Interviewer: A lone tyrosine sits on a loop beside the largely hydrophobic helices of this site. The target is an anti-sigma factor antagonist, and its partner is a 77-residue minibinder.

The target sequence is MSQGPRRLLRLETVDGVTVVSFVDTKIVTEEQIQEVGEQLYSLVEDEGHKSLLLNFGNVQYLSSAALGKLINLKKKVAAVKGKLKLCCIHPDLLEVFRITRLDQVFEIYPEEQTALDKF

The starting binder is DEEEELYRLREELKRSFTLLIRLYEKYLGDPEDVEELRKDKESLMERFDRNPDKEFFQKVLDYIQFIIAYIREEYQQ

In silico complex, binder last:
């Protein structure tokens, strides 16, 4: 009967890969960003997932504050010799990633299946 | 006014991107990658002058400023 925190992630396992989707279309408040980060970190640190695919198909807006959580997640996945990939980033946001070179920091694919094929 | 806001955004974007390139060169970059960044800054500023989309360029600026802060914290102590 515990009242857990709100679930901000949807999870699906596909051929050993944990596919993570986001419930909210905008991740903007400090509270949302902190909670999303904690739930993502728990997948690696507490639940032992090592192959993560983050699907941003539902995300219309991702504030720059959330980038810290993603970079930290990348570090945590690397610490367990795992794989982190991103997919389905909206074209406007992907262009910002390219300009700022975040597309060289993260392995990004246009579609979920394409990313899955490369694990 | 709108023209003054765009001017300030343009100057801040230029300054921030220049700083990002210097930090990247100092801590992270291969010389070829740095030269590509300089060309990309030039192209971005030309794009701004051709079509100053305030919302888009503010997002680019916000991301650049985050990355500057991140590099400084990670590599400068």
């Amino acid at each position: 009967m515990s009242q857990g925190p709100r679930r901000l992630l949807r999870l699906e396992t596909v051929d050993g890969v944990t596919v993570v989707s986001f419930v909210d279309t905008k991740i903007v408040t400090e509270e949302q960003i902190q909670e999303v980060g904690e739930q993502l970190y728990s997948l690696v640190e507490d639940e032992g997932h090592k192959s993560l695919l983050l699907n941003f198909g539902n995300v219309q807006y991702l504030s720059s504050a959330a980038l810290g959580k993603l970079i930290n997640l990348k570090k945590k996945v690397a610490a367990v010799k795992g794989k982190l990939k991103l997919c389905c980033i909206h074209p406007d946001l992907l262009e910002v990633f390219r300009i700022t070179r975040l597309d060289q920091v993260f392995e990004i694919y246009p579609e979920e299946q394409t990313a899955l094929d490369k694990f | 006014d709108e023209e003054e806001e765009l001017y300030r955004l343009r100057e801040e974007l230029k300054r921030s991107f220049t700083l990002l390139i210097r930090l990247y060169e100092k801590y992270l970059g291969d010389p070829e990658d740095v030269e590509e960044l300089r060309k990309d800054k030039e192209s971005l500023m030309e794009r701004f002058d051709r079509n100053p989309d305030k919302e888009f360029f503010q997002k680019v600026l916000d991301y650049i400023q985050f990355i500057i802060a991140y590099i400084r914290e990670e590599y400068q102590q």

Designer: All structures and shifts in binding here come from computation, and no measurement confirms them. Each candidate makes substitutions in the incumbent, the best binder so far.

Interviewer: What do Phe17→Glu and Ile67→Val do?

Designer: Predicted affinity falls. On helix 1, position 17 loses its faint contact with target Ile99. On helix 3, the shorter valine keeps target Leu102 but loses Thr100. Either loss could matter.

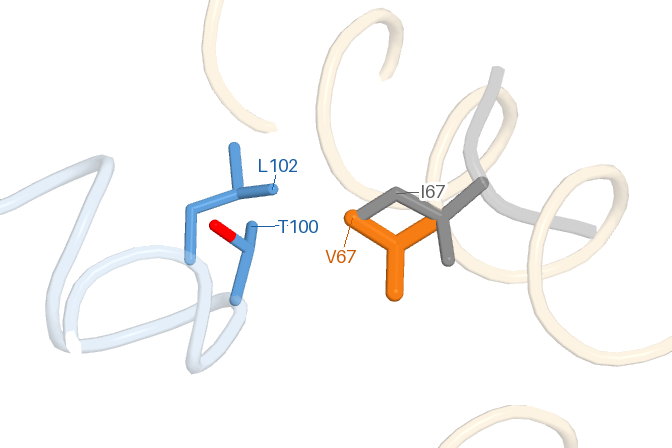
Ile67→Val is shown by target Thr100 and Leu102, with the old side chain gray, the new one orange and target residues blue. The close-ups each come from a single predicted structure, whose polar contacts are dashed; the text follows the consensus of the predictions, so the two can differ.

Interviewer: And Asp62→Ser with Tyr63→Arg?

Designer: Predicted binding is sharply reduced, and the binder cannot be placed reliably. Its Tyr63 ordinarily hydrogen-bonds to the target's Leu62 backbone, in a pocket formed by Ser64, Leu67, Leu93, Val96, Phe97, Thr100 and Leu102. A charge probably suits those oily surroundings poorly.

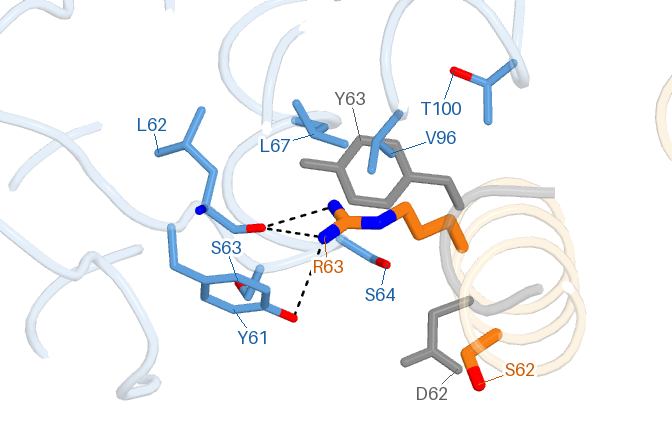
Tyr63→Arg and Asp62→Ser appear with target Leu62, Ser64 and Leu67.

Interviewer: What about Asp1→Ser and Lys59→Met?

Designer: The calculation favors this pair, which becomes the incumbent. Position 1 has no lasting target contact either way. Methionine keeps lysine's contact with target Tyr61 and adds Val96, plausibly a better match for an uncharged chain.

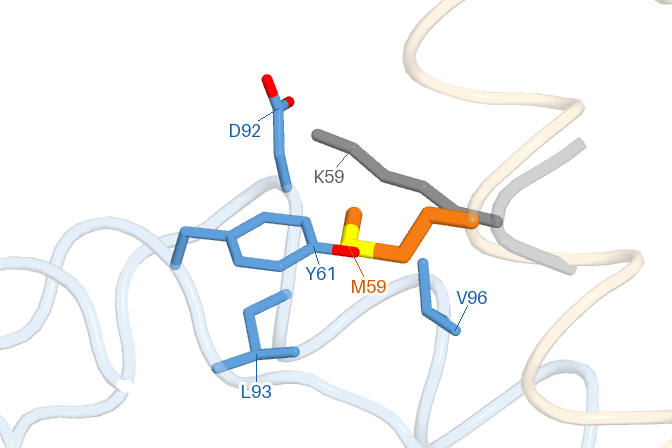
Lys59→Met is shown with target Tyr61 and Val96.

Interviewer: How do Tyr63→Ala and Tyr70→Leu fare?

Designer: This candidate is predicted to bind worse. Alanine only grazes the pocket and loses the backbone hydrogen bond. Leucine gives up a hydrogen bond to target Lys75 and most of the contact with Ile71.

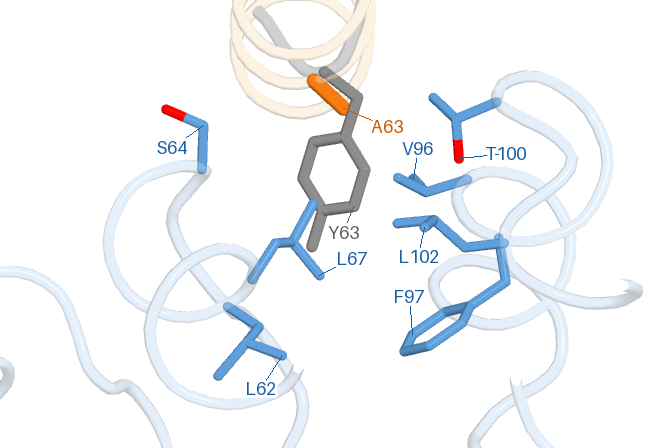
Tyr63→Ala appears among target Leu62, Leu67 and Val96.

Interviewer: Tyr63→Gln with Phe66→Thr?

Designer: Predicted affinity falls steeply. Glutamine retains the backbone bond but packs against only target Leu67 and Val96. Threonine keeps target Leu67 while losing Gly68 and Ile71. The bond apparently cannot make up for so much lost packing.

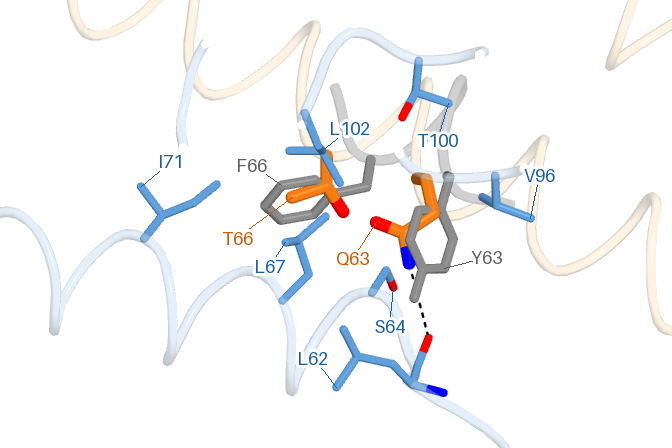
Tyr63→Gln and Phe66→Thr are drawn with target Leu62, Leu67 and Ile71.

Interviewer: What happens with Met59→Tyr and Phe66→Leu?

Designer: They are disfavored by the calculation. Tyrosine adds target Leu62 and Leu93 and a backbone hydrogen bond, while leucine trades target Gly68 and Ile71 for Ser64. The contacts offer no clear explanation.

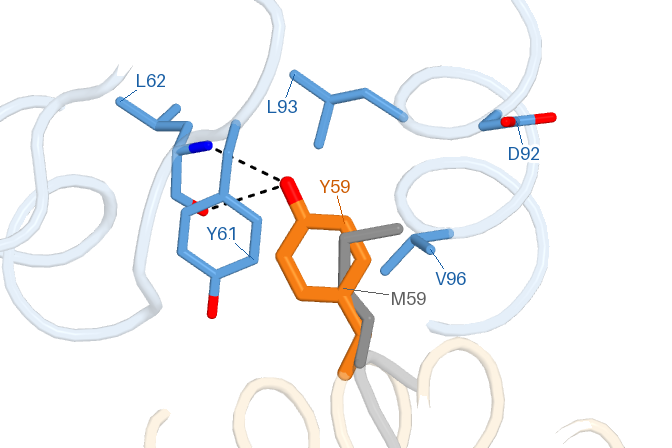
Met59→Tyr is shown beside target Tyr61, Leu62 and Leu93.

Interviewer: And Phe66→Lys with Glu74→Tyr?

Designer: Predicted binding is about unchanged, so the incumbent stays. Lysine loses target Gly68 and Ile71 but lies against Ser64 and Leu67, perhaps using its hydrocarbon stem. Position 74 sheds only a marginal contact with target Lys75.

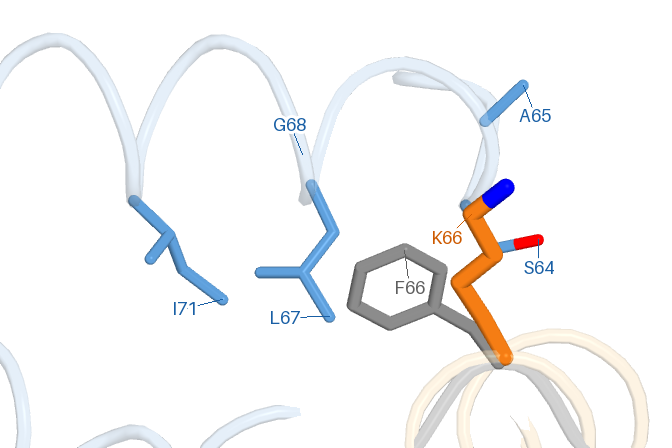
Phe66→Lys appears with target Ser64, Leu67 and Ile71.

Interviewer: What of Phe56→Tyr and Tyr63→Ala?

Designer: Predicted binding is reduced. Position 56 swaps packing against target Glu95, Val96 and Ile99 for hydrogen bonds to Glu95 and the Asp92 backbone. Alanine again leaves the pocket mostly empty, a likely cost.

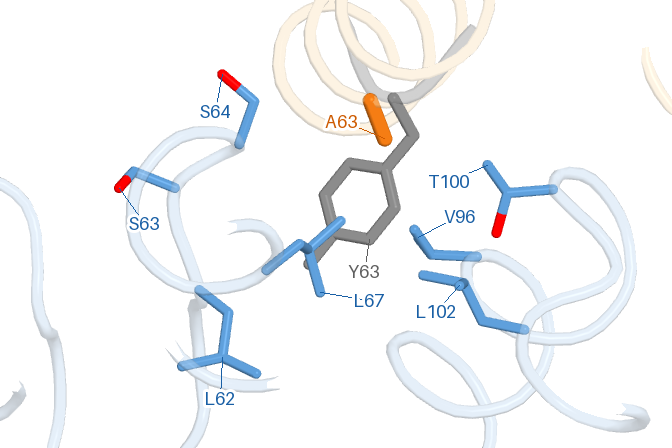
Tyr63→Ala is drawn with target Ser64, Leu67, Val96 and Thr100.

Interviewer: Asp62→Glu with Tyr63→Ser?

Designer: The calculation strongly disfavors them. Either acid at position 62 only skims the target. Serine loses tyrosine's backbone bond and nearly all its packing, and is probably too small and polar for the pocket.

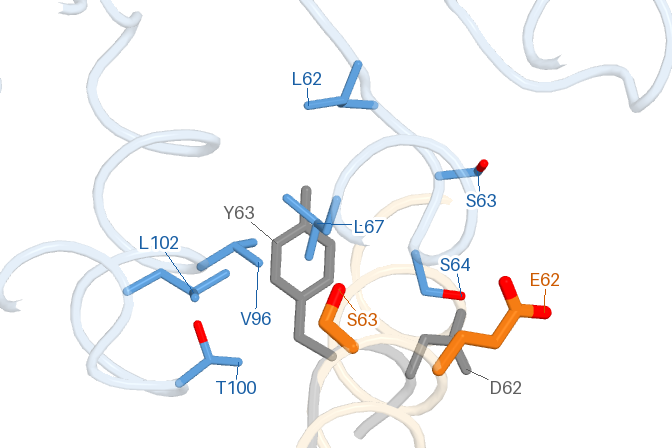
Tyr63→Ser and Asp62→Glu appear near target Leu62, Ser64 and Val96.

Interviewer: How about Met59→Gln and Val60→Lys?

Designer: This candidate is predicted to bind far worse, with no dependable model of the complex. The binder's Val60 normally rests against target Val96 and Ile99, so a long, charged lysine may be hard to accommodate, though the pair does not isolate it.

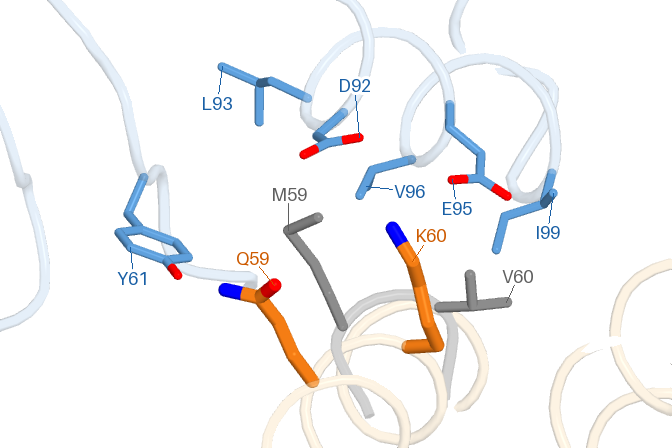
Val60→Lys and Met59→Gln are shown with target Tyr61, Val96 and Ile99.

Interviewer: And Tyr63→Met with Ile64→Leu?

Designer: Predicted affinity falls a long way. Leucine makes firmer contact with target Thr100, but methionine misses target Ser64, Leu93 and Phe97 and loses the backbone bond. Hydrophobicity alone seems insufficient in this pocket.

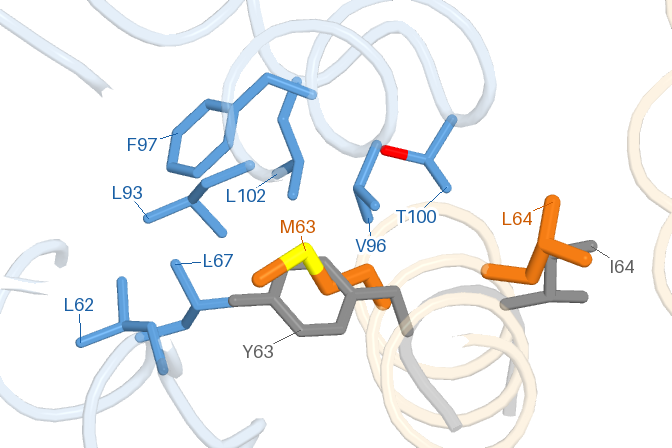
Tyr63→Met and Ile64→Leu appear among target Leu93, Phe97 and Thr100.

Interviewer: What do Tyr63→Trp and Tyr70→Gln give?

Designer: Predicted affinity holds roughly level, and neither is kept. Tryptophan preserves the backbone bond and pocket contacts, adding packing against target Leu62 and Thr100. Glutamine loses target Ile71 and Lys75. A gain and a loss may cancel, or both may be minor.

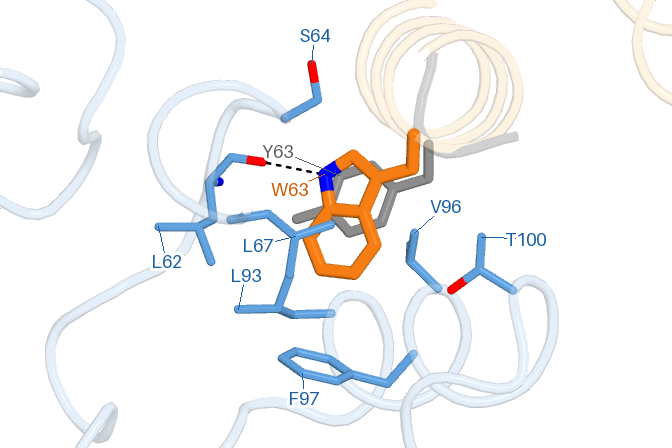
Tyr63→Trp is drawn with target Leu62, Phe97 and Thr100.

Interviewer: Met59→Gln with Ile67→Val?

Designer: Predicted binding is improved, making this the incumbent. Glutamine keeps target Tyr61 and Val96. Position 67 shifts from target Thr100 to Leu102, while binder Tyr63 picks up Thr100. These small changes do not readily explain the gain. Both substitutions appear in earlier losing pairs, so a pair's result need not apply to each member.

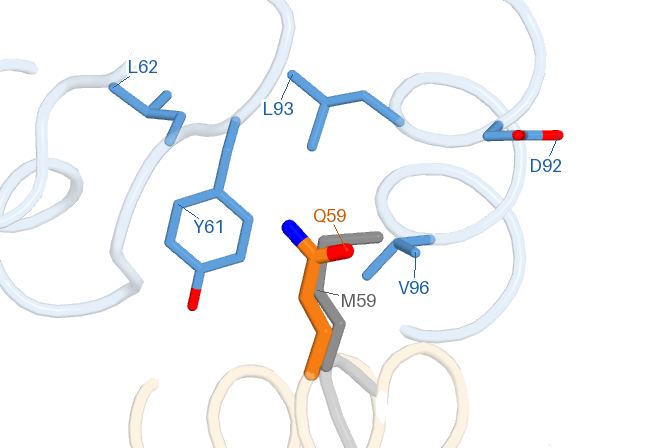
Met59→Gln is shown by target Tyr61 and Val96.

Interviewer: What about Leu20→Trp and Tyr63→Trp?

Designer: Predicted affinity rises, and both are carried forward. Where leucine makes no stable contact, binder Trp20 reaches from helix 1 to target Thr100 and Arg101 and hydrogen-bonds to the Ile99 backbone. Binder Trp63 keeps its backbone bond and adds packing against target Leu62. The broader interface plausibly helps, but neither tryptophan is assessed alone.

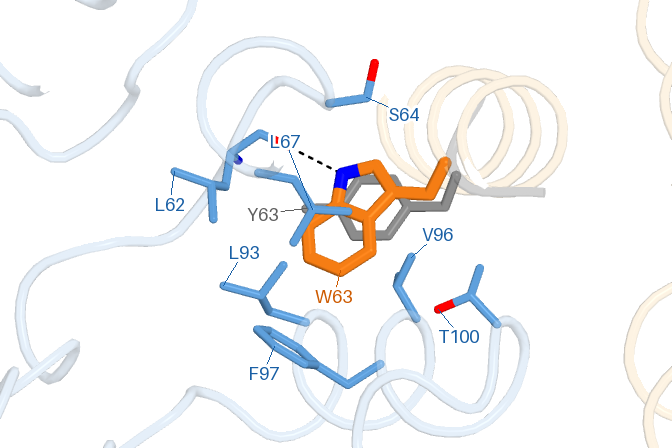
Tyr63→Trp appears among target Leu62, Leu67 and Phe97.

Interviewer: And Phe17→Leu with Tyr70→Phe?

Designer: The calculation has no real preference, so the incumbent stands. Leucine maintains the contact with target Ile99, while position 70 lets go of target Ile71, which seems dispensable here.

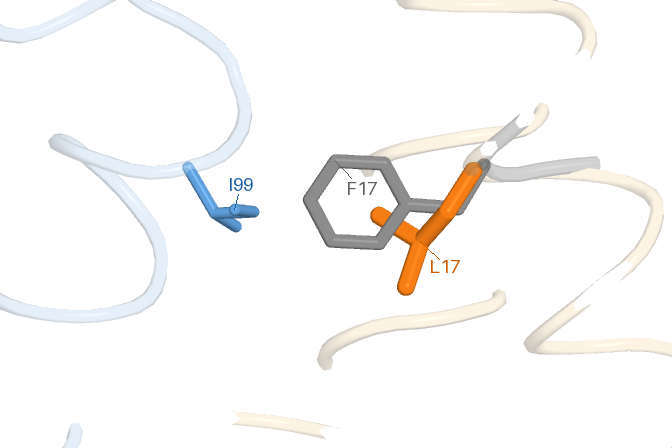
Phe17→Leu is shown beside target Ile99.

Interviewer: How do Leu37→Gly and Asp40→Met fare?

Designer: Predicted binding is greatly reduced. Glycine removes most of leucine's packing against target Arg101 and may loosen helix 2. Methionine touches target Arg98 and Ile99 but cannot form aspartate's salt bridges to Arg98 and Arg101.

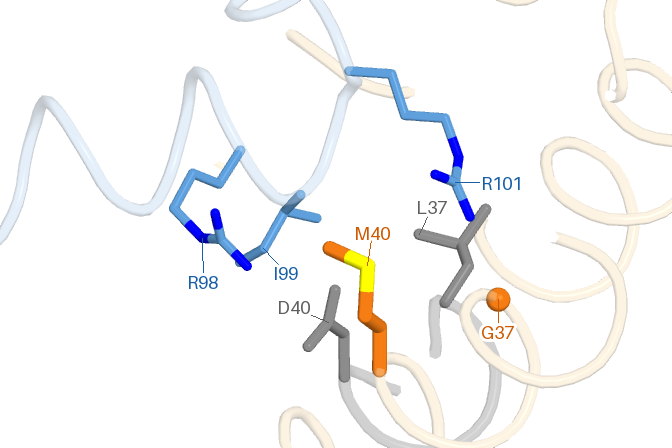
Asp40→Met and Leu37→Gly appear with target Arg98, Ile99 and Arg101.

Interviewer: Leu37→Phe with Phe56→Gln?

Designer: That pair is predicted to bind much worse. Phenylalanine still meets target Arg101, but binder Trp20 loses its packing and moves its backbone bond from target Ile99 to Thr100, suggesting crowding. Glutamine also weakens the contact with target Asp92.

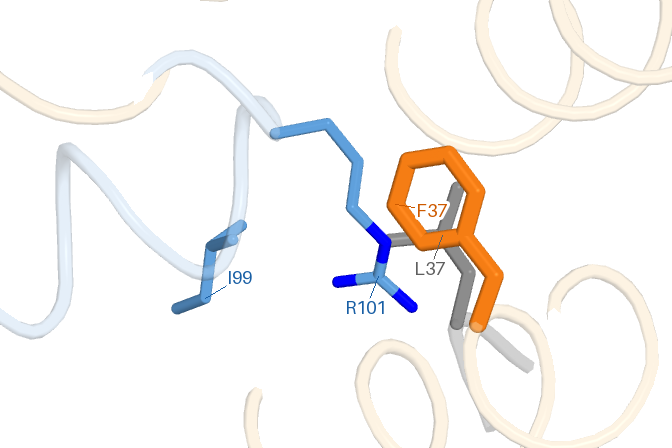
Leu37→Phe is drawn with target Ile99 and Arg101.

Interviewer: What happens with Glu55→Lys and Tyr70→Ile?

Designer: Predicted affinity hardly moves, and neither is adopted. Lysine turns a salt bridge with target Lys26 into a meeting of like charges, and isoleucine only brushes target Ile71. Water may screen that charge pair.

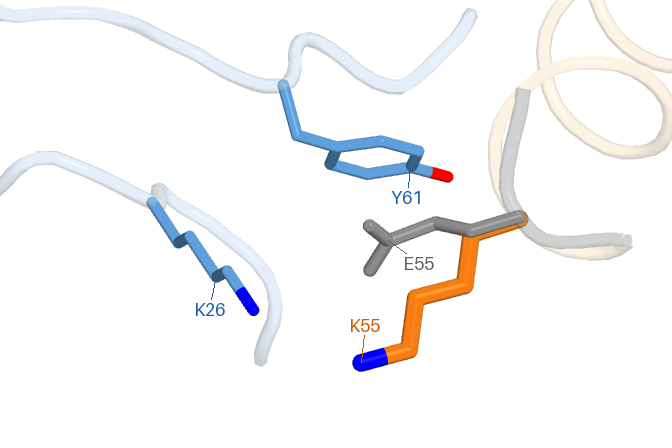
Glu55→Lys is shown near target Lys26 and Tyr61.

Interviewer: And Glu36→Asp with Gln59→Leu?

Designer: Predicted binding is essentially unchanged, leaving the incumbent in place. Either acid scarcely reaches target Arg101. Leucine keeps target Tyr61 and trades glutamine's bond to the Leu62 backbone for packing against Val96, apparently an even exchange.

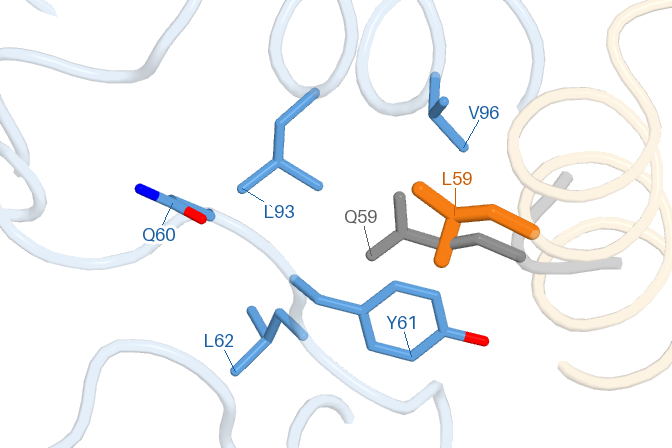
Gln59→Leu appears with target Tyr61, Leu62 and Val96.

Interviewer: Which design comes out best overall?

Designer: The one carrying Asp1→Ser, Leu20→Trp, Lys59→Gln, Tyr63→Trp and Ile67→Val, which is predicted to bind far better than the start.

Its sequence is SEEEELYRLREELKRSFTLWIRLYEKYLGDPEDVEELRKDKESLMERFDRNPDKEFFQQVLDWIQFVIAYIREEYQQ

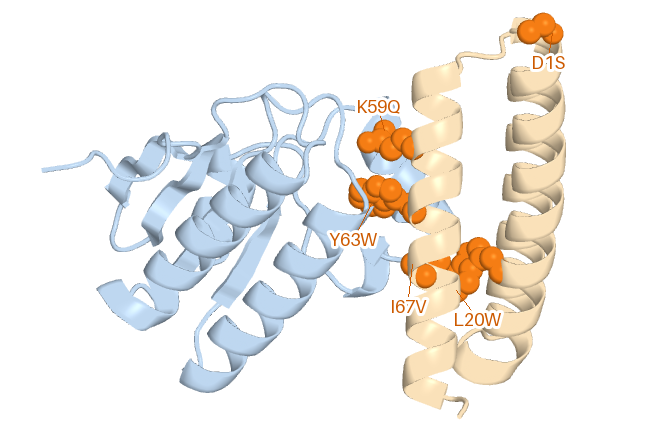
The final complex shows the target in pale blue and the binder in pale orange, with side chains that differ from the start as orange spheres.

Interviewer: So what does this target want from a binder?

Designer: The predictions favor a large aromatic at binder position 63, tyrosine or tryptophan, that both fills the hydrophobic pocket and hydrogen-bonds to the target's Leu62 backbone. Around it, the favored design has compact hydrophobic residues at 60 and 67 and an uncharged chain at 59 against target Tyr61. A second patch engages the target from Arg98 to Arg101, using binder Trp20 and Leu37 for packing and Asp40 for salt bridges. Binder positions 55 and 70 appear more forgiving.

Because the substitutions come in pairs, individual blame is an inference. Still, the predictions argue against a nonaromatic residue at 63, lysine at 60, glycine or a bulky ring at 37, and giving up the acid at 40 or the phenylalanine at 56.